A binder for archaeal translation initiation factor 1A faces a mixed surface. At this site, strands and a loop place small hydrophobic side chains among charged and polar groups, while a neighboring helical region sets leucine and isoleucine beside lysine. Covering the greasy parts means displacing water from some of the polar ones, so a nanobody has to accommodate both kinds of chemistry at once.

The target sequence is: MGKNEGRTHDSRRGAPVSYQTKMPNNGEVVGRVSKIVGSTRFLVDCSDGNQRLCIIPGRLRRRFWIKENDVVLVKPWSVQANERGDIVWRYSLMDISKLKNMNMIS

The starting nanobody, which is the first lead, is: QVQLVESGGGLVQAGGSLRLSCAASGFPFSNGIIAWFRRAPGKEREFVAAIFWRYDFKFYTDSVKGRFTISRDHAKNTVSLQMNSLRPEDTAVYYCATRRPEGNRRYWGQGTRVTVSA

Predicted starting complex, target first:
């Protein structure tokens, strides 16, 4: 019999062809950088009402230049989750427009 | 000085609507995140909704999604919370709040009472 089990090629490329912005996953929150407190440390006012002292991992620090008022994606730590987190993404102006439209698309 | 004043609370029957407003004086909201919190009798204050003033980006706690809408008015320097399909469990004092950029202090309004009768 013909082997069609390896033909997942079409199914794997289907869904995410669009301009997907990194969206918050479970537990992630969006925030605004309110203060730079160190080379890798930032105070972030977050969309869940918490302010967090956040760090940016070295790999991402080289990728993103974080400034005051930047919109960032925060993954709260498992300990002190309301007070601490990691910055895992920085949103451009286009990304911000995409996030805003999330509530419109549903 | 920073001053936030809430208005628009009242008594309403379940299924009804209210519109809350938060006006800021002494500073523009310009770069802030403005949030609504509520405190029900005997409970801790809880997050309800937030808006990024500059970008009009909006967030809601799960229990109010689809029923509440947060919005801003740049000309009046106000934030509003439209509350539709109200339920008795929405009964609370509602507060708006924001933080100043240079500090950790959150500034609160005085609160406006919302009572939803069955």
């Amino acid at each position: 019999m013909g082997k069609n089990e390896g033909r997942t090629h079409d199914s794997r490329r289907g869904a995410p062809v669009s301009y997907q912005t990194k969206m918050p996953n479970n537990g992630e929150v969006v925030g605004r950088v309110s203060k730079i407190v160190g080379s890798t440390r930032f105070l972030v006012d977050c969309s869940d009402g918490n302010q967090r002292l956040c760090i940016i991992p070295g790999r991402l620090r080289r990728r993103f230049w974080i400034k005051e008022n930047d919109v960032v994606l925060v993954k709260p730590w498992s300990v002190q989750a309301n007070e601490r987190g990691d910055i895992v993404w920085r949103y451009s102006l286009m990304d911000i427009s995409k996030l805003k439209n999330m509530n419109m698309i549903s | 000085q920073v001053q936030l004043v809430e208005s628009g609370g009242g008594l309403v029957q379940a299924g009804g609507s209210l519109r809350l407003s938060c006006a800021a004086s002494g500073f523009p909201f310009s770069n802030g995140i403005i949030a609504w919190f509520r405190r029900a009798p005997g409970k801790e204050r809880e997050f309800v909704a937030a808006i990024f003033w500059r970008y009009d980006f909006k967030f809601y706690t799960d229990s109010v999604k689809g029923r509440f809408t947060i919005s801003r008015d740049h000309a009046k320097n106000t934030v509003s919370l439209q509350m539709n399909s109200l339920r008795p469990e929405d009964t609370a004092v509602y507060y708006c709040a924001t933080r100043r950029p240079e500090g950790n202090r959150r500034y609160w309004g005085q609160g406006t009472r919302v009572t939803v009768s069955a």

All structures here, and all verdicts on whether binding rises, falls or holds, are computed rather than measured. Residues are numbered sequentially along each chain, not by an antibody scheme.

What does F52→L do in the binder's CDR2 loop? The phenylalanine lies against the target's strand residues V30, G31, R32 and V71. With leucine, computed binding goes down sharply, and no reliable bound arrangement emerges. A flat ring probably covers this patch in a way that a smaller, branched side chain cannot.

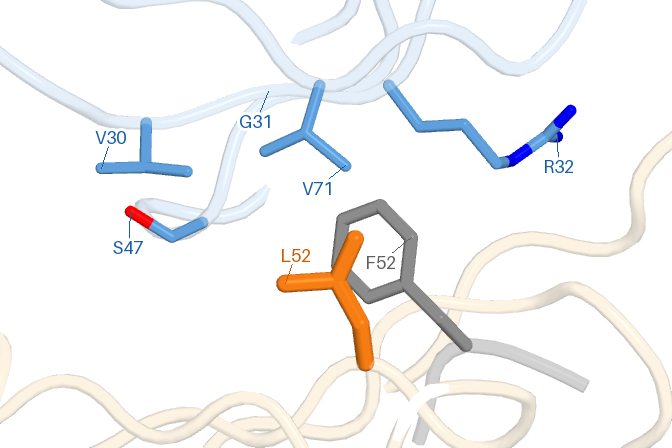
F52→L near target V30, G31, R32 and V71, with the old side chain in gray, the new one in orange and target residues in blue. Only one of the repeated predictions is pictured each time, with dashes for its possible hydrogen bonds; the text follows the consensus of the predictions, so the two can differ.

How does F59→M fare, further along CDR2? This phenylalanine touches the target's V30 and S47. Computed binding falls a long way, leaving the nanobody's placement uncertain. Methionine is also nonpolar, which suggests that greasiness alone does not satisfy this position.

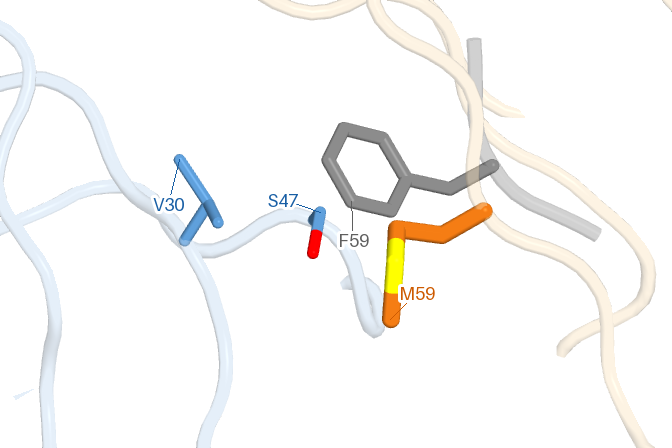
F59→M beside target V30 and S47.

What about W53→P, at a CDR2 residue with no consistent contact with the target? The result is a steep drop in computed binding, with no dependable model of the complex. Lost contacts cannot explain it. Proline restricts the backbone and may distort the loop that positions the neighboring binder residues.

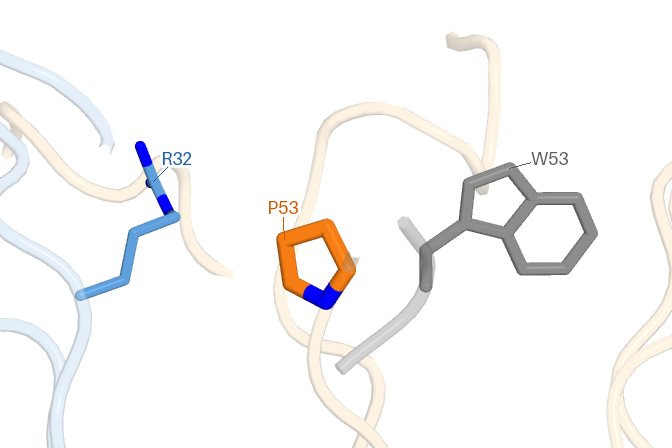
W53→P overlaid on the earlier design's pose, near target R32.

What happens with F59→N, which puts a small amide where the binder's ring meets target V30 and S47? Computed binding goes up, and this design becomes the current lead. N59 rests against S47 and hydrogen-bonds to its backbone. Elsewhere, binder A50 now touches S47, and binder F57 trades the target's K100 for N103. The likely gain is a polar partner for the loop's backbone, which neither phenylalanine nor methionine supplies well.

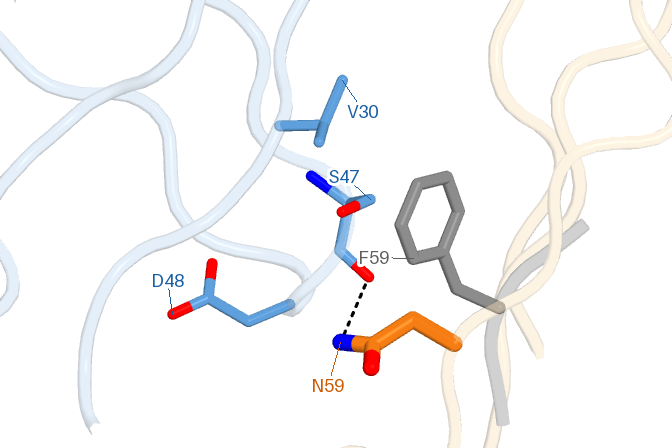
F59→N with target V30, S47 and D48.

How does the current lead respond to F57→L? This CDR2 ring contacts the target's V30, L99 and N103. Computed binding goes up strongly, and the mutation is carried forward alongside N59. The leucine settles against target I96, L99, K100 and I105. Its branched shape appears to fit among the helical side chains better than a rigid ring does.

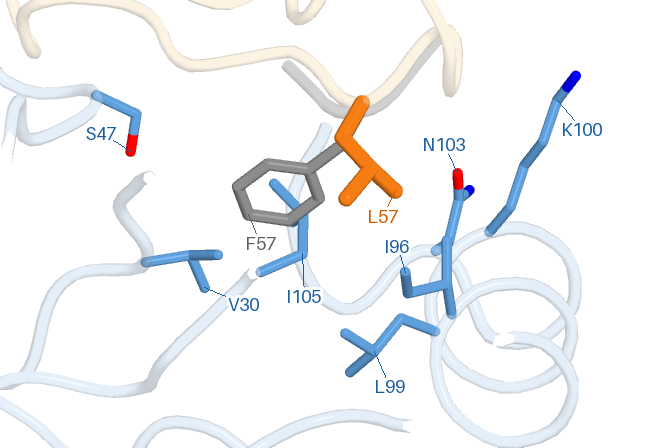
F57→L among target V30, I96, L99, K100, N103 and I105.

What comes of exchanging one positive charge for another with R99→K in CDR3? The arginine forms a salt bridge with target D45 and leans on Q51. Down goes computed binding, by a wide margin, and the complex cannot be placed with confidence. Lysine keeps the charge, so arginine's reach and its flat, hydrogen-bonding tip probably matter.

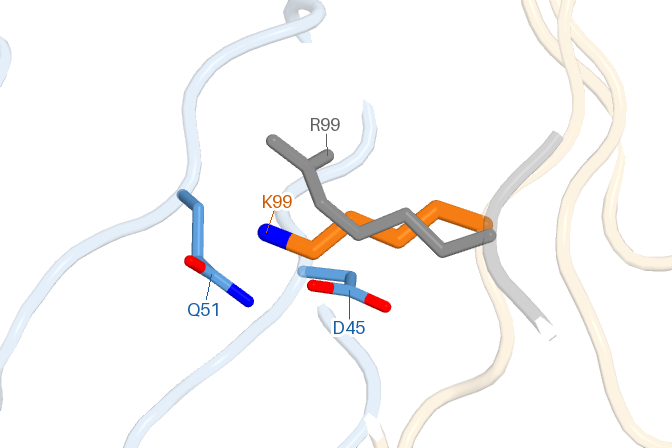
R99→K overlaid on the earlier design's pose, with target D45 and Q51.

What is the effect of more bulk from A50→L in CDR2? The alanine's methyl group sits against the target's loop residue S47. Computed binding drops heavily, with no convincing bound structure. There may simply be too little room for leucine so close to the loop.

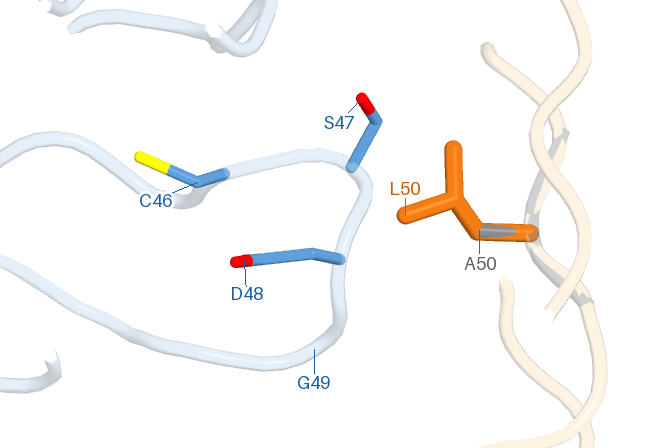
A50→L overlaid on the earlier design's pose, beside target C46, S47, D48 and G49.

Where does Y55→V take the design? This CDR2 tyrosine spans the target's strand residue V71 and helical residues L93 and I96. Computed binding goes down, so the tyrosine stays. Valine reaches only I96, and binder L57 loses touch with target K100, although binder R54 gains a hydrogen bond to the backbone of target N69. Valine seems too short to bridge strand and helix.

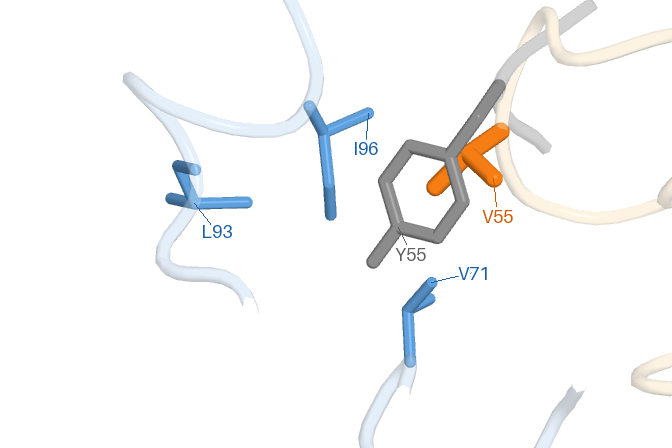
Y55→V with target V71, L93 and I96.

What does N31→Y bring to CDR1? The asparagine touches target N69, and its backbone hydrogen-bonds to target R32. Computed binding rises, and Y31 joins L57 and N59 in the current lead. Tyrosine keeps the same partners, so the contacts do not explain the gain, though its ring might cover N69 more fully.

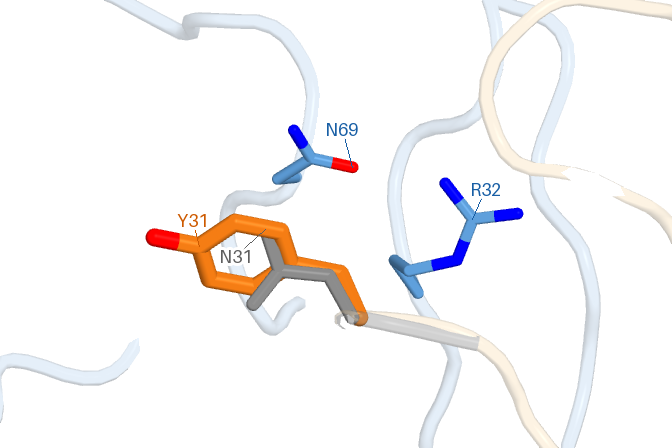
N31→Y next to target R32 and N69.

And I33→W, also in CDR1? In the current lead, the isoleucine rests on target D45. Computed binding goes far down. Tryptophan touches target V30, D45, C46 and S47 and hydrogen-bonds to the D45 backbone, but other binder residues pay for it. Y31 loses its backbone bond to R32, A50 leaves S47, and F52 gives up V30 for R32. The large ring probably wins its own contacts by disturbing the fit around it.

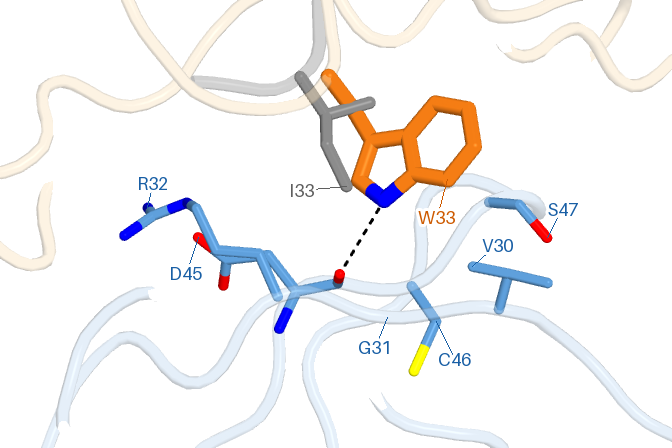
I33→W among target V30, R32, D45, C46 and S47.

Does N104→R in CDR3 make a difference? The asparagine hydrogen-bonds to target Q51. Computed binding holds about level, and the current lead keeps N104. Arginine lies against target L43, while the backbones of binder P101 and G103 bond to target R32 and Q51, respectively. However, binder F52 loses target V71, and binder R99 loses its salt bridge with D45. The gains and losses plausibly cancel.

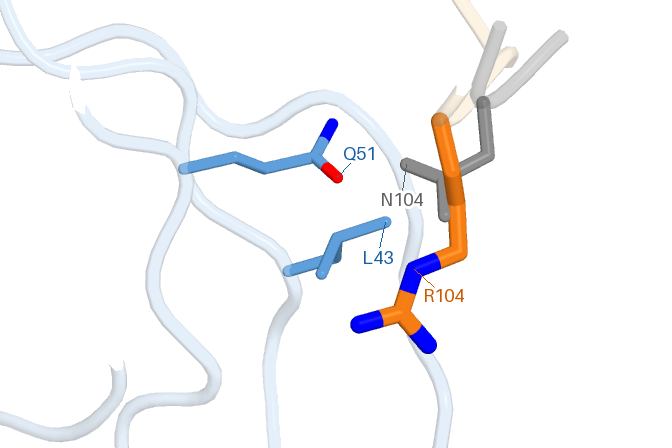
N104→R with target L43 and Q51.

What does a different ring do in F52→H? The binder's phenylalanine now covers target V30, G31, S47 and V71. A large fall in computed binding follows, and no trustworthy complex is predicted. Histidine is flat but smaller and more polar, which likely suits this mostly nonpolar patch poorly.

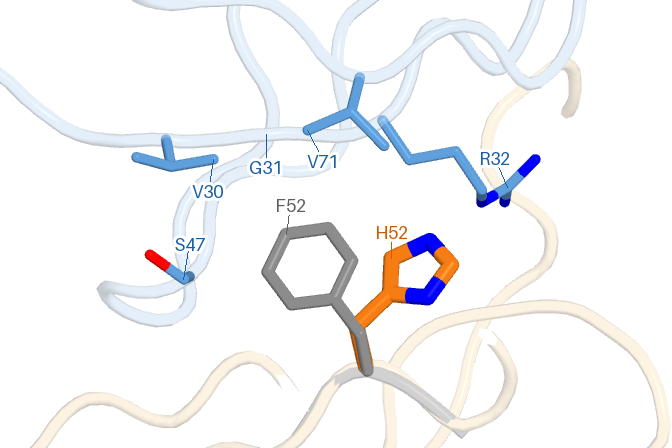
F52→H overlaid on the earlier design's pose, near target V30, G31, S47 and V71.

How about a negative charge, through Y31→D? The binder's tyrosine contacts target N69 and bonds through its backbone to the positively charged R32. This sends computed binding down. Aspartate retains both contacts but forms no salt bridge with R32. The unchanged contacts leave the cause open, though partly burying an unpaired charge could be costly.

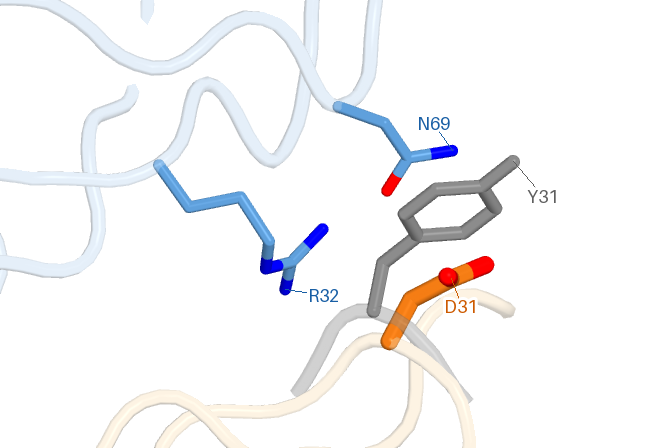
Y31→D beside target R32 and N69.

How does R99→K behave now that the binder carries Y31? The arginine lies against target D45 and Q51 and is still salt-bridged to D45. Computed binding again goes down steeply, without a well-defined bound position. The same result in both backgrounds supports the idea that geometry matters here beyond charge.

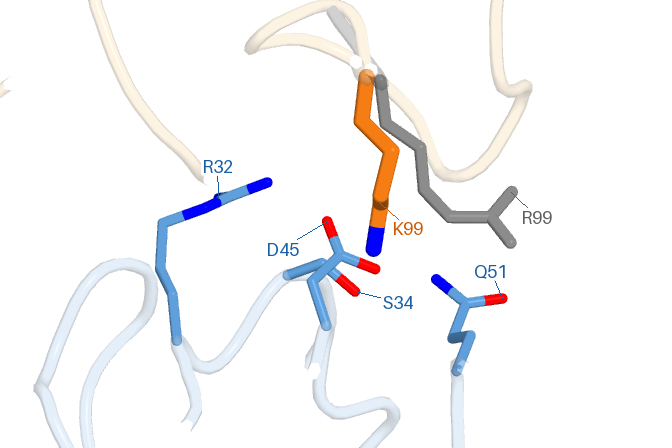
R99→K overlaid on the earlier design's pose, with target R32, S34, D45 and Q51.

What if F52→V puts a compact hydrophobic residue in place of the binder's ring over target V30, G31, S47 and V71? Computed binding plunges, and the model offers no firm placement. Taken with leucine and histidine, valine suggests that this position needs size, flatness and nonpolar character together.

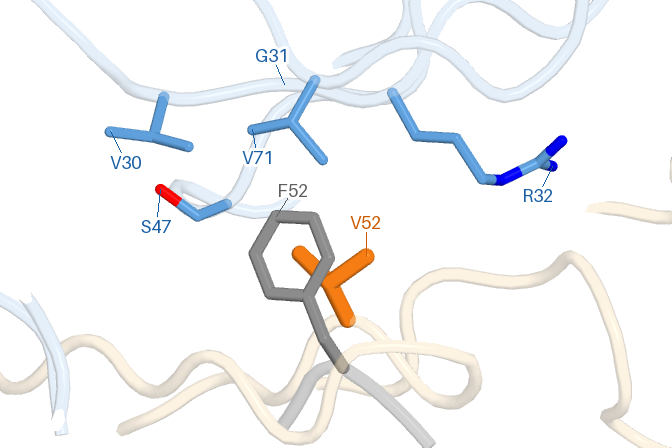
F52→V near target V30, G31, S47 and V71.

What follows from Y55→R, a long, charged side chain where the binder's tyrosine meets target V71, L93 and I96? Computed binding ends up far lower, and the bound structure is too uncertain to read. Arginine has the length that valine lacks, but its charge is probably unwelcome among these hydrocarbon side chains.

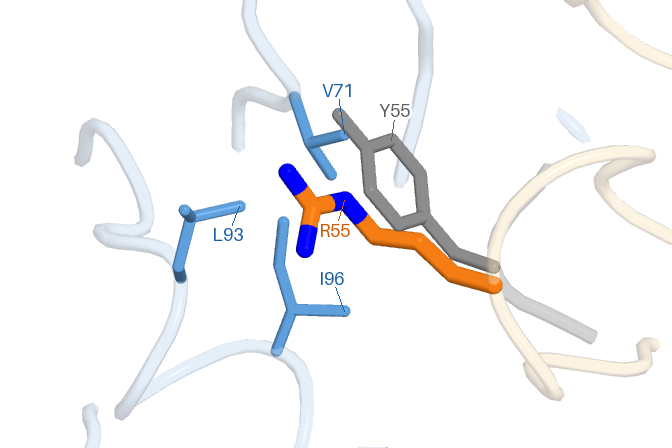
Y55→R overlaid on the earlier design's pose, with target V71, L93 and I96.

How does L57→D play out? The binder's leucine nestles against target I96, L99 and the positively charged K100. Computed binding goes down a great deal, with no reliable complex to inspect. Any attraction to the lysine is probably outweighed by losing hydrophobic contact and pressing a charge against I96 and L99.

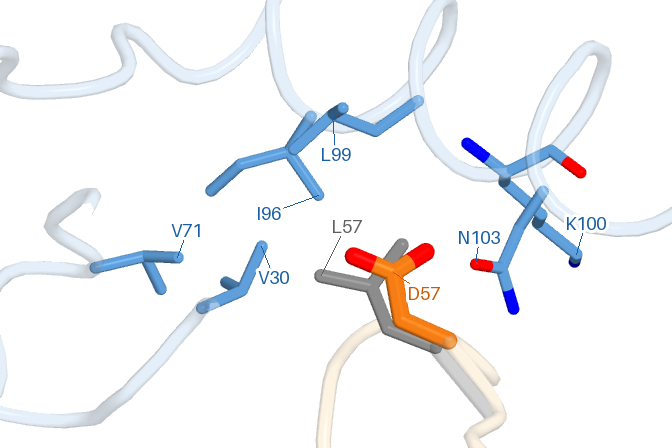
L57→D overlaid on the earlier design's pose, among target I96, L99, K100 and N103.

What does R106→Q change in CDR3? The arginine donates a hydrogen bond to the backbone of target G49. With glutamine, computed binding falls sharply and the nanobody has no clear docking position. Glutamine can also donate hydrogen bonds, but it may be too short to reach, and the lost charge could contribute.

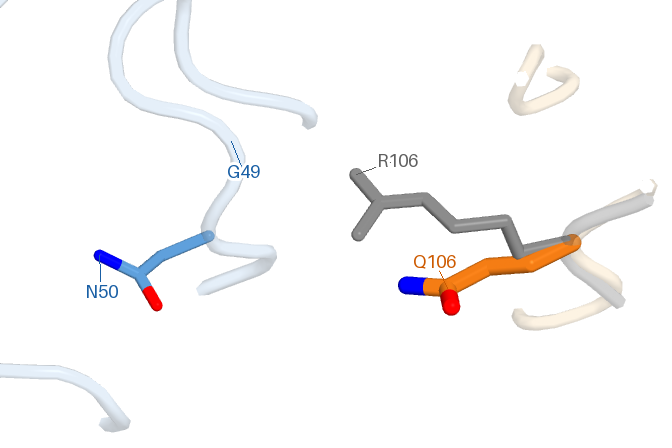
R106→Q overlaid on the earlier design's pose, near target G49 and N50.

The best design overall combines N31→Y, F57→L and F59→N. Its computed binding is far above that of the start, and its interface is predicted with confidence.

Its sequence is: QVQLVESGGGLVQAGGSLRLSCAASGFPFSYGIIAWFRRAPGKEREFVAAIFWRYDLKNYTDSVKGRFTISRDHAKNTVSLQMNSLRPEDTAVYYCATRRPEGNRRYWGQGTRVTVSA

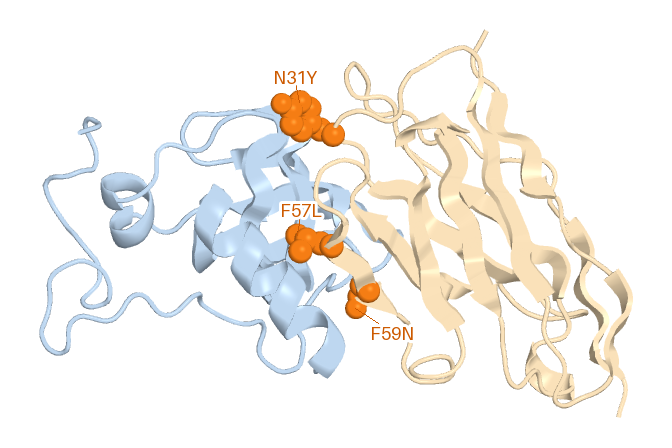
The whole final complex, with the target in pale blue, the binder in pale orange and the side chains that differ from the start as orange spheres.

For this target, the predictions favor a CDR2 that covers the nonpolar surface with well-matched shapes. That means phenylalanine at binder position 52 over target V30, G31 and V71, tyrosine at 55 reaching from V71 to L93 and I96, and leucine at 57 against I96, L99 and K100.

Around that core, they favor specific polar partners: asparagine at binder position 59 for the target's S47 backbone, arginine at 99 for D45, and arginine at 106 for the G49 backbone. Tyrosine is the preferred residue of those tried at 31, while 104 accepts either asparagine or arginine.

Predicted binding suffers from extra bulk at binder positions 33 and 50, proline at 53, methionine at 59, smaller side chains at 52 and 55, and the charges tried at 31, 55 and 57. Lysine at 99 and glutamine at 106 are also best avoided, even though each keeps part of arginine's chemistry.